Q: The target is an alpha/beta hydrolase from Rhodococcus: MLLETRPKHAFAALNWVVDNVADFGGDATRVAIMGDSAGGNLAAVTALRARDTGSPALCAQVLVYPVIDGTARFPSWEENAEGYLITAAAIGWFWEQYLATLEDAENPYASPAKAKSLAGLPPTLMLVNEYEVTRDECLNYGRMLTEQGVPVQVELYSGLVHGVYWMTGAVPRSAELHSAVVEFLGKQFAR

The starting design is a 65-residue minibinder: MSEEDEKLVENLFKLIYDGDDLVDDAKALKVLYELAKEFLKEYKKLKKEGKIDKPPVIVFVKRRN

This is the structural model for those sequences.
Amino acid sequence: MLLETRPKHAFAALNWVVDNVADFGGDATRVAIMGDSAGGNLAAVTALRARDTGSPALCAQVLVYPVIDGTARFPSWEENAEGYLITAAAIGWFWEQYLATLEDAENPYASPAKAKSLAGLPPTLMLVNEYEVTRDECLNYGRMLTEQGVPVQVELYSGLVHGVYWMTGAVPRSAELHSAVVEFLGKQFAR
Amino acid sequence: MSEEDEKLVENLFKLIYDGDDLVDDAKALKVLYELAKEFLKEYKKLKKEGKIDKPPVIVFVKRRN
Repeated sequence: MLLETRPKHAFAALNWVVDNVADFGGDATRVAIMGDSAGGNLAAVTALRARDTGSPALCAQVLVYPVIDGTARFPSWEENAEGYLITAAAIGWFWEQYLATLEDAENPYASPAKAKSLAGLPPTLMLVNEYEVTRDECLNYGRMLTEQGVPVQVELYSGLVHGVYWMTGAVPRSAELHSAVVEFLGKQFAR
Repeated sequence: MSEEDEKLVENLFKLIYDGDDLVDDAKALKVLYELAKEFLKEYKKLKKEGKIDKPPVIVFVKRRN
């Protein structure tokens, strides 16, 4: 039961927001989910649960250098293993902690890349940095989404590192990621 | 910022936070607040253009590192 506690909490919170959106004065047909890194994993898993359950409807998902596949060992795993803030050891440790309370890495609600189908997931923005352990698994997930008919925009940021989204004072280029999010969601909300 | 605009920002942007203490994430909260203000501008633009009537909702999932 502990294996699904964290994903179920995010999905329950999403359902609460959508069930109460009219009370907040919001538009229930224009709800997007977003997250970064481990939060990006939870966002992707939650979108998958919403699709599998048939509700709530999401008009977009935004995945900022998400953690996607607990089985993956693509080339970026070794190429970027050390020296770029978040190490392969740190990502491996995240999975060891995460999977100790969840089903194994083959479960699509832990590794969204393991889903039997990605069809019917909402239009997706994927932000990925060149110097990330998880770069290639993110690019692979973007390709899988595209191949299965999901509208996907993938942005690969040359020269940037994992966590840059939060480095607005230290890394001026972090604004590029923020701008991409605002532009993408603006387009989705305008549909 | 008007009281109406502050309420819109709070309603546009819903945070699902998995962590014990937000004080350690003060910089992240500032970035999220500035992002929400950018979405307020985008919402007002879309509303003026007739593309949307009520505010959209962004559910942001953040996990403590």

How does it sit?

A: All structures and outcomes here are computed, and none has been tested experimentally. The binder's second strand pairs with the target backbone at Arg30, Ala32 and Met34. Its second helix lies against target Trp166 and the helix bearing Leu185 and Phe189, while the intervening loop meets target Asp27 and Arg30. Each round builds on the best design so far, the reference.

Q: Round 1 combines L32P and E38L in the second helix. Leu32 rests on target Trp166, and Glu38 grazes target Val182. What happens?

A: Computed binding goes down sharply, with no reliable placement for the binder. Proline probably disrupts the helix, though the two substitutions are not separated.

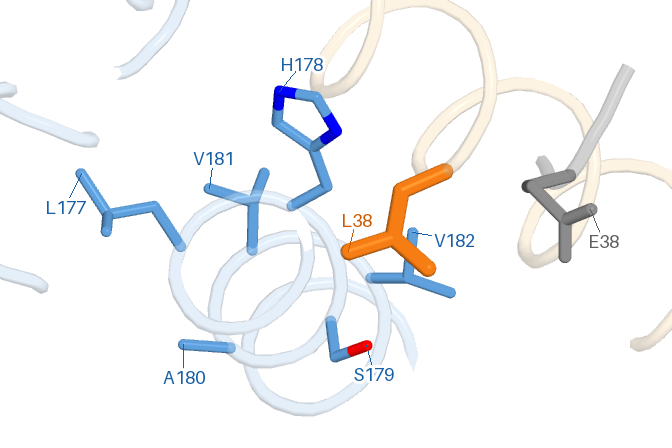
E38L overlaid on the reference pose near target His178 and Val182, with the old side chain gray, the new orange and the target blue. In every panel, a dashed line is a polar contact in that particular model; a bond that most other predictions lack is treated as absent in the text.

Q: Round 2 is F39I. In the same helix, Phe39 touches target Val181, Val182, Leu185 and Phe189. How does isoleucine compare?

A: It scores above the start and becomes the reference. Ile39 keeps Val182 and Leu185, while binder Val31, Glu38 and Leu46 gain packing against target Tyr165, Val182 and Ala190, respectively. A smaller hydrophobic side chain may let the whole helix settle better.

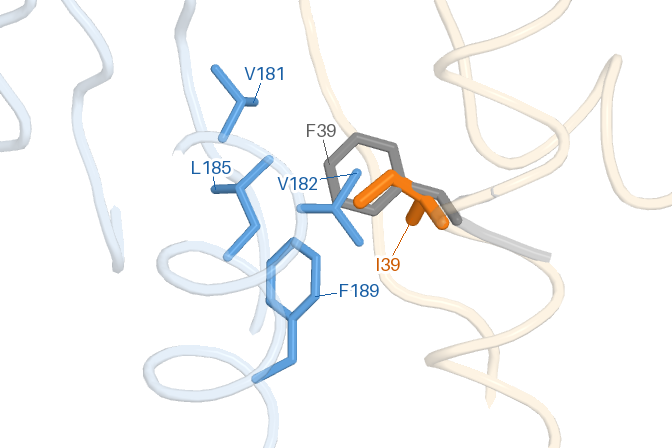
F39I beside target Val181, Val182, Leu185 and Phe189.

Q: Round 3 pairs L15D with K51N. Leu15, in the first strand, has no consistent target contact; Lys51, in the loop, hydrogen-bonds through its backbone to target Arg30. The result?

A: The predicted effect is strongly negative, leaving no dependable binding mode. Aspartate suits strands poorly and might destabilize the binder's fold, but either substitution could be responsible.

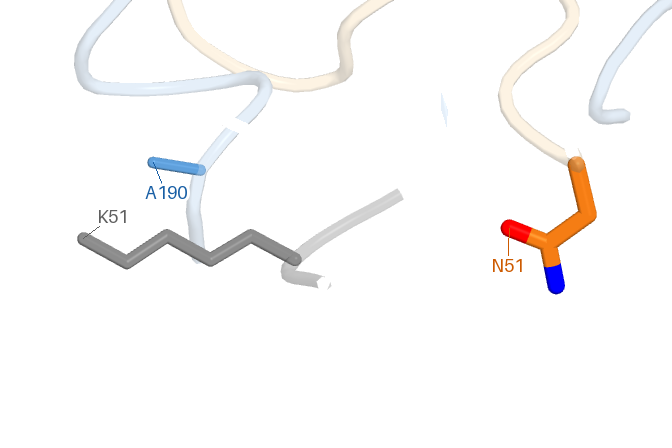
K51N overlaid on the reference pose near target Ala190.

Q: What about round 4, I58V and V61Y in the second strand? Ile58 touches target Leu185 and Phe189, and Val61 sits among target Ile33, Gly39, Leu42 and Ala43.

A: Computed binding goes up, and both substitutions join the reference. Val58 keeps only Phe189. Tyr61 retains valine's contacts, including backbone pairing with target Met34, and reaches target Ala10, packing there and hydrogen-bonding to its backbone. That reach may help, but the credit belongs to the pair.

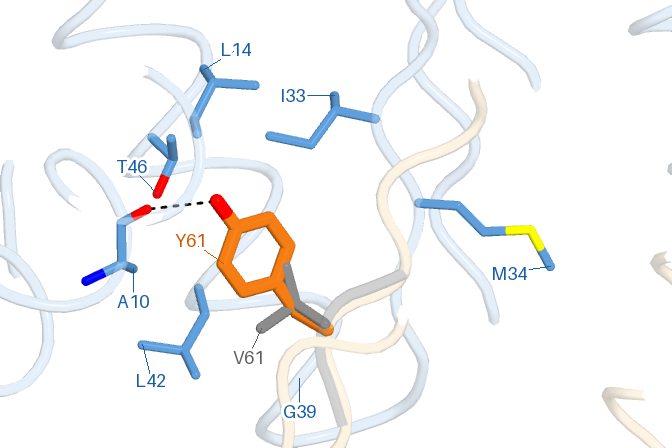
V61Y among target Ala10, Ile33, Gly39 and Leu42.

Q: Round 5 tries V59M. Val59 lies against target Leu14 and Val17 and pairs with the backbone of Ala32 and Met34. Does length matter?

A: The substitution is predicted to be neutral, so the reference stands. Met59 keeps those contacts and adds target Ile33, a gain perhaps offset by the cost of ordering a flexible side chain.

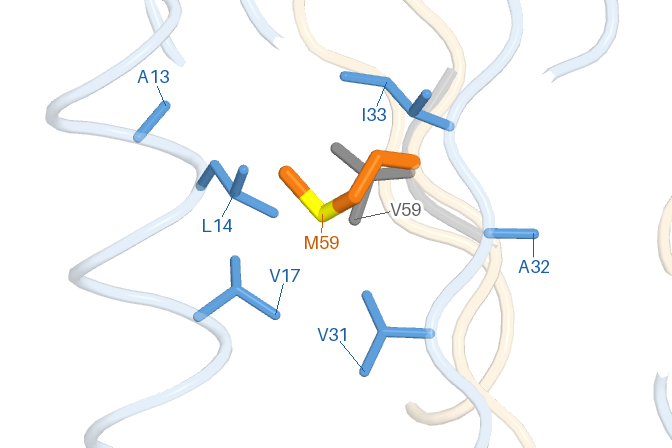
V59M beside target Leu14, Val17 and Ile33.

Q: Round 6 changes that same valine, V59I, along with Y61V, at the tyrosine touching target Ala10. How does it fare?

A: It scores about level with the reference and is not kept. Ile59 makes valine's contacts; Val61 loses Ala10, while binder Val58 picks up target Leu185. Tyrosine therefore seems dispensable, at least alongside Ile59.

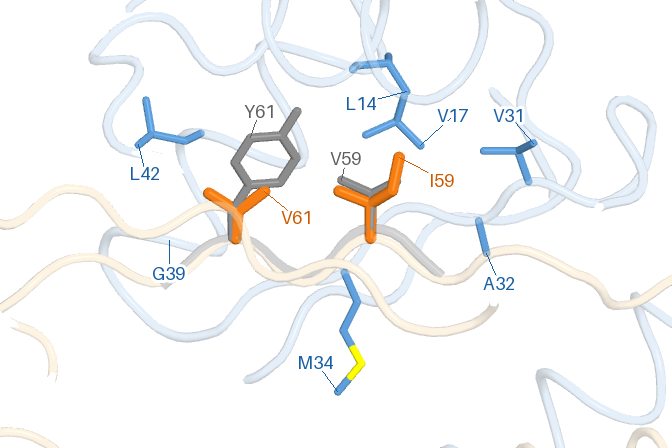
Y61V and V59I with target Leu14, Val17, Gly39 and Leu42.

Q: Round 7 is K54H, where the loop's Lys54 leans on target Gly26 and Asp27. What follows?

A: Computed binding goes down steeply, and the binder's position becomes uncertain. Histidine is shorter and mostly uncharged, so it may lose a favorable attraction to Asp27.

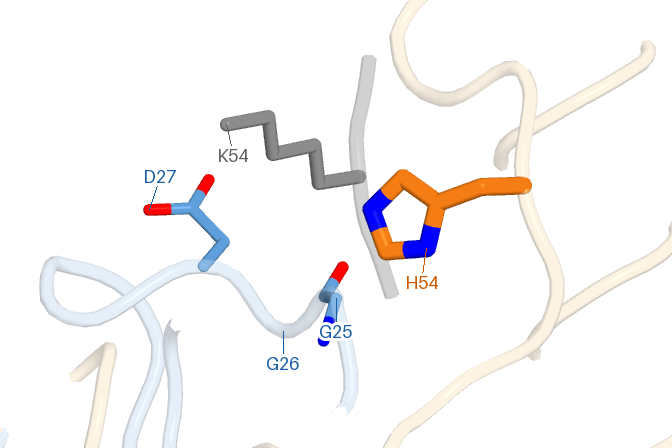
K54H overlaid on the reference pose near target Gly25, Gly26 and Asp27.

Q: And K51E in round 8? Besides its backbone bond to target Arg30, Lys51 touches target Ala190.

A: It is predicted to be severely deleterious, with no convincing complex. Glutamate could make the same backbone bond, so the contacts leave this unexplained. Losing positive charge is a possible cause that also fits round 3.

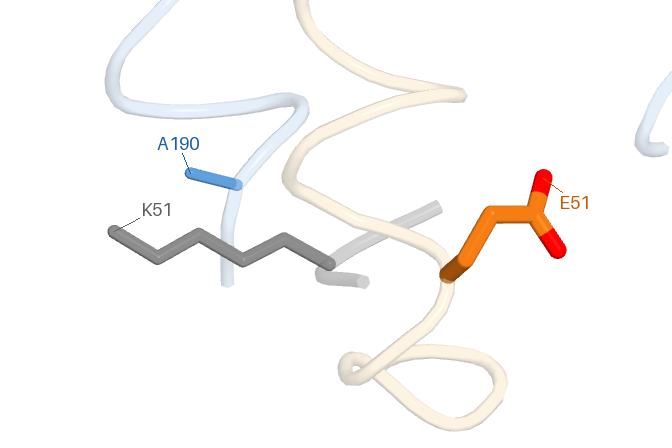
K51E overlaid on the reference pose beside target Ala190.

Q: Round 9 brings R63Y. Arg63, ending the second strand, touches target Ala38, Leu42 and the similarly charged Arg6. What does tyrosine do?

A: Computed binding is about unchanged, and Arg63 stays. Tyr63 contacts target Ala38 and Phe94. Relief from charge repulsion may be minor, or balanced by lost packing.

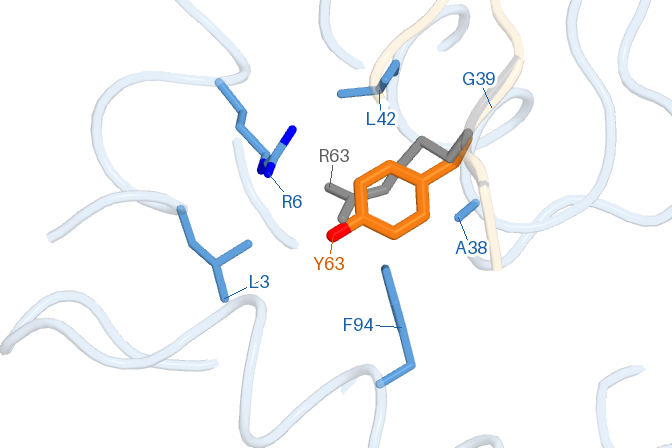
R63Y near target Arg6, Ala38, Leu42 and Phe94.

Q: Round 10 makes P55N in the loop, where Pro55 shares a backbone hydrogen bond with target Asp27. Where does it rank?

A: It scores far below the reference. The binder shifts, Asn55 hydrogen-bonds to target Asp36 instead, and the second helix loses contacts with target Met34, Tyr165 and Val182. Asparagine's polar side chain may favor a competing arrangement.

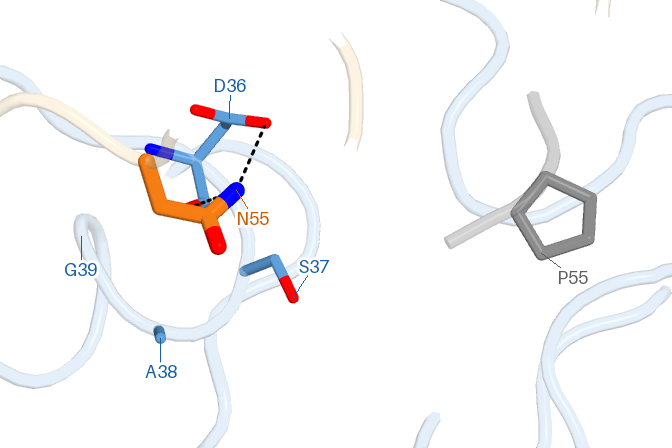
P55N near target Asp36 and Ser37, with the earlier binder overlaid on the new pose.

Q: Round 11 is V58Q, at the strand residue resting on target Phe189. The effect?

A: The predicted effect is heavily negative, and no clear docking emerges. Both isoleucine and valine work here, suggesting that this hydrophobic surface poorly accommodates a polar amide.

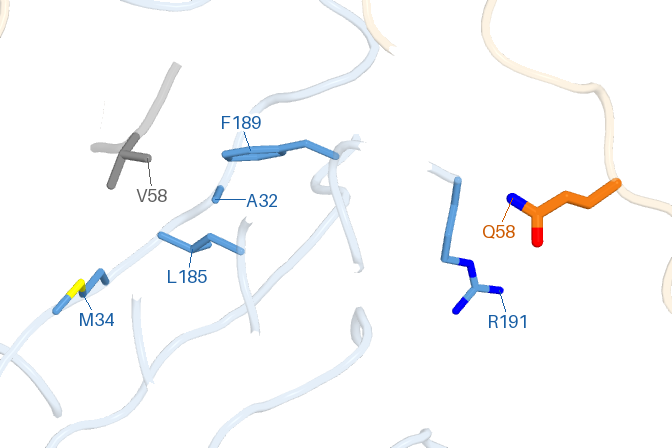
V58Q overlaid on the reference pose near target Leu185 and Phe189.

Q: In round 12, K62I replaces a strand lysine lying against target Trp166. What changes?

A: The predicted effect is neutral, and lysine remains. Ile62 also contacts Trp166, so either hydrocarbon chain probably suffices. New first-strand contacts with target Thr5 and Pro7 bring no evident advantage.

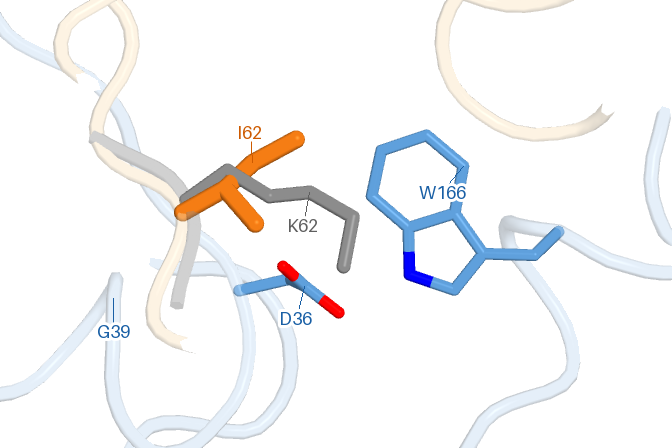
K62I beside target Asp36, Gly39 and Trp166.

Q: Round 13 returns to Pro55 and its backbone bond to target Asp27, with P55L. How does leucine do?

A: It scores on a par with the reference, which stays. Leu55 preserves that bond and adds another to the backbone of target Gly25. Losing proline's rigidity alone is thus unlikely to explain the asparagine result.

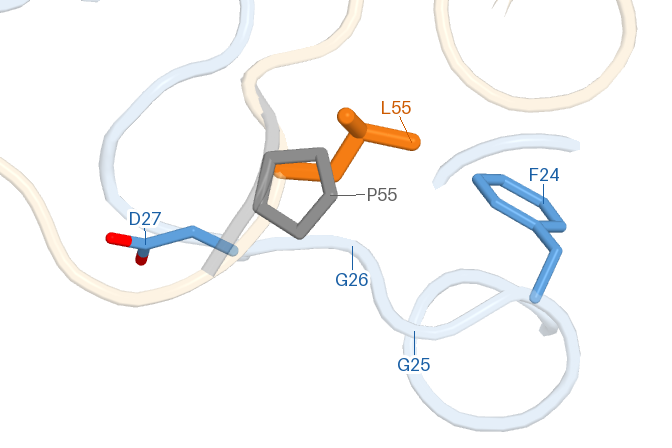
P55L beside target Phe24, Gly25, Gly26 and Asp27.

Q: Round 14 combines D18E and L35F. Asp18, in the first strand, only brushes target Arg6; Leu35, in the second helix, touches target Met34. What comes of it?

A: Computed binding holds steady, and neither is carried forward. Glu18 reaches target Leu42, and Phe35 adds target His178, Val181 and Val182. However, binder Val31, Glu38 and Ile39 each give up a contact, so the ring may merely redistribute packing.

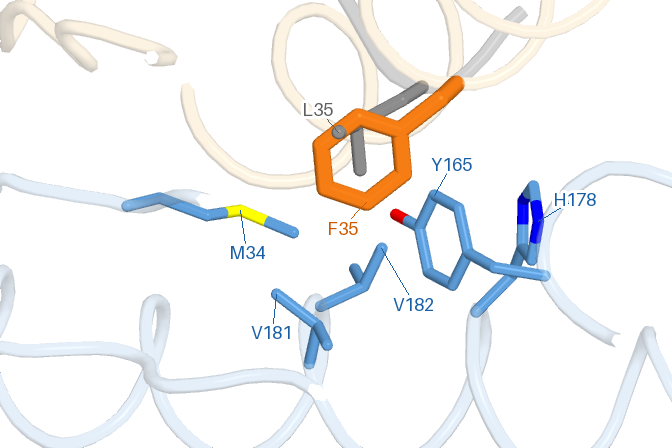
L35F among target Met34, His178, Val181 and Val182.

Q: Round 15 is V59W, at the strand valine facing target Leu14 and Val17. What is predicted?

A: The variant scores far below the reference and cannot be placed reliably. Since valine, isoleucine and methionine all fit, tryptophan is probably too bulky and may disrupt strand pairing.

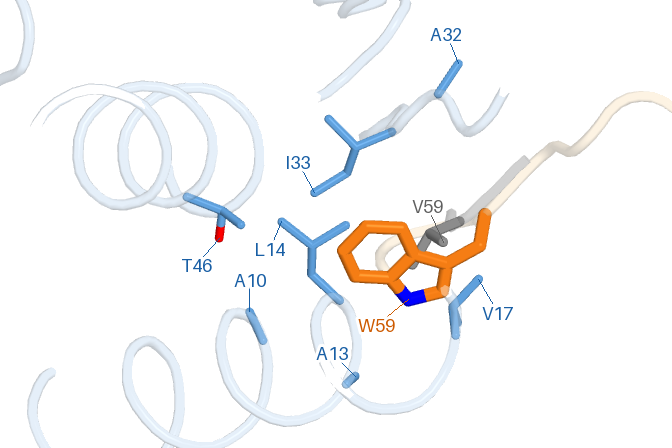
V59W overlaid on the reference pose near target Leu14, Val17 and Ile33.

Q: Which design is best overall?

A: The round 4 design, carrying F39I, I58V and V61Y, has a confidently modelled interface and predicted binding far above the start: MSEEDEKLVENLFKLIYDGDDLVDDAKALKVLYELAKEILKEYKKLKKEGKIDKPPVVVFYKRRN

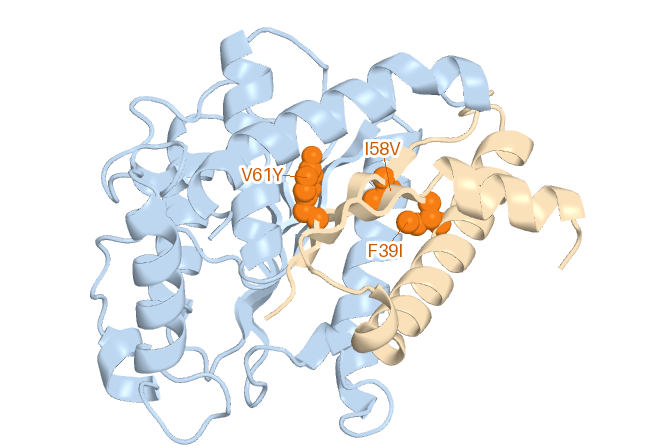
The final complex, with the target pale blue, the binder pale orange and the side chains of F39I, I58V and V61Y as orange spheres.

Q: What does this target want from a binder?

A: The predictions favor a strand whose positions 57, 59 and 61 pair with the target backbone from Arg30 to Met34. They favor a compact hydrophobic residue at 58, a medium-sized one at 59, and tyrosine or valine at 61, with Phe60 and a hydrocarbon-bearing side chain at 62 against target Trp166. The second helix should pack along its length, with isoleucine preferred to phenylalanine at 39, and the loop does best keeping Lys51 and Lys54.

They disfavor glutamine at 58, tryptophan at 59, asparagine at 55 and, less certainly, proline within the helix. Extra contacts alone do not reliably raise computed binding.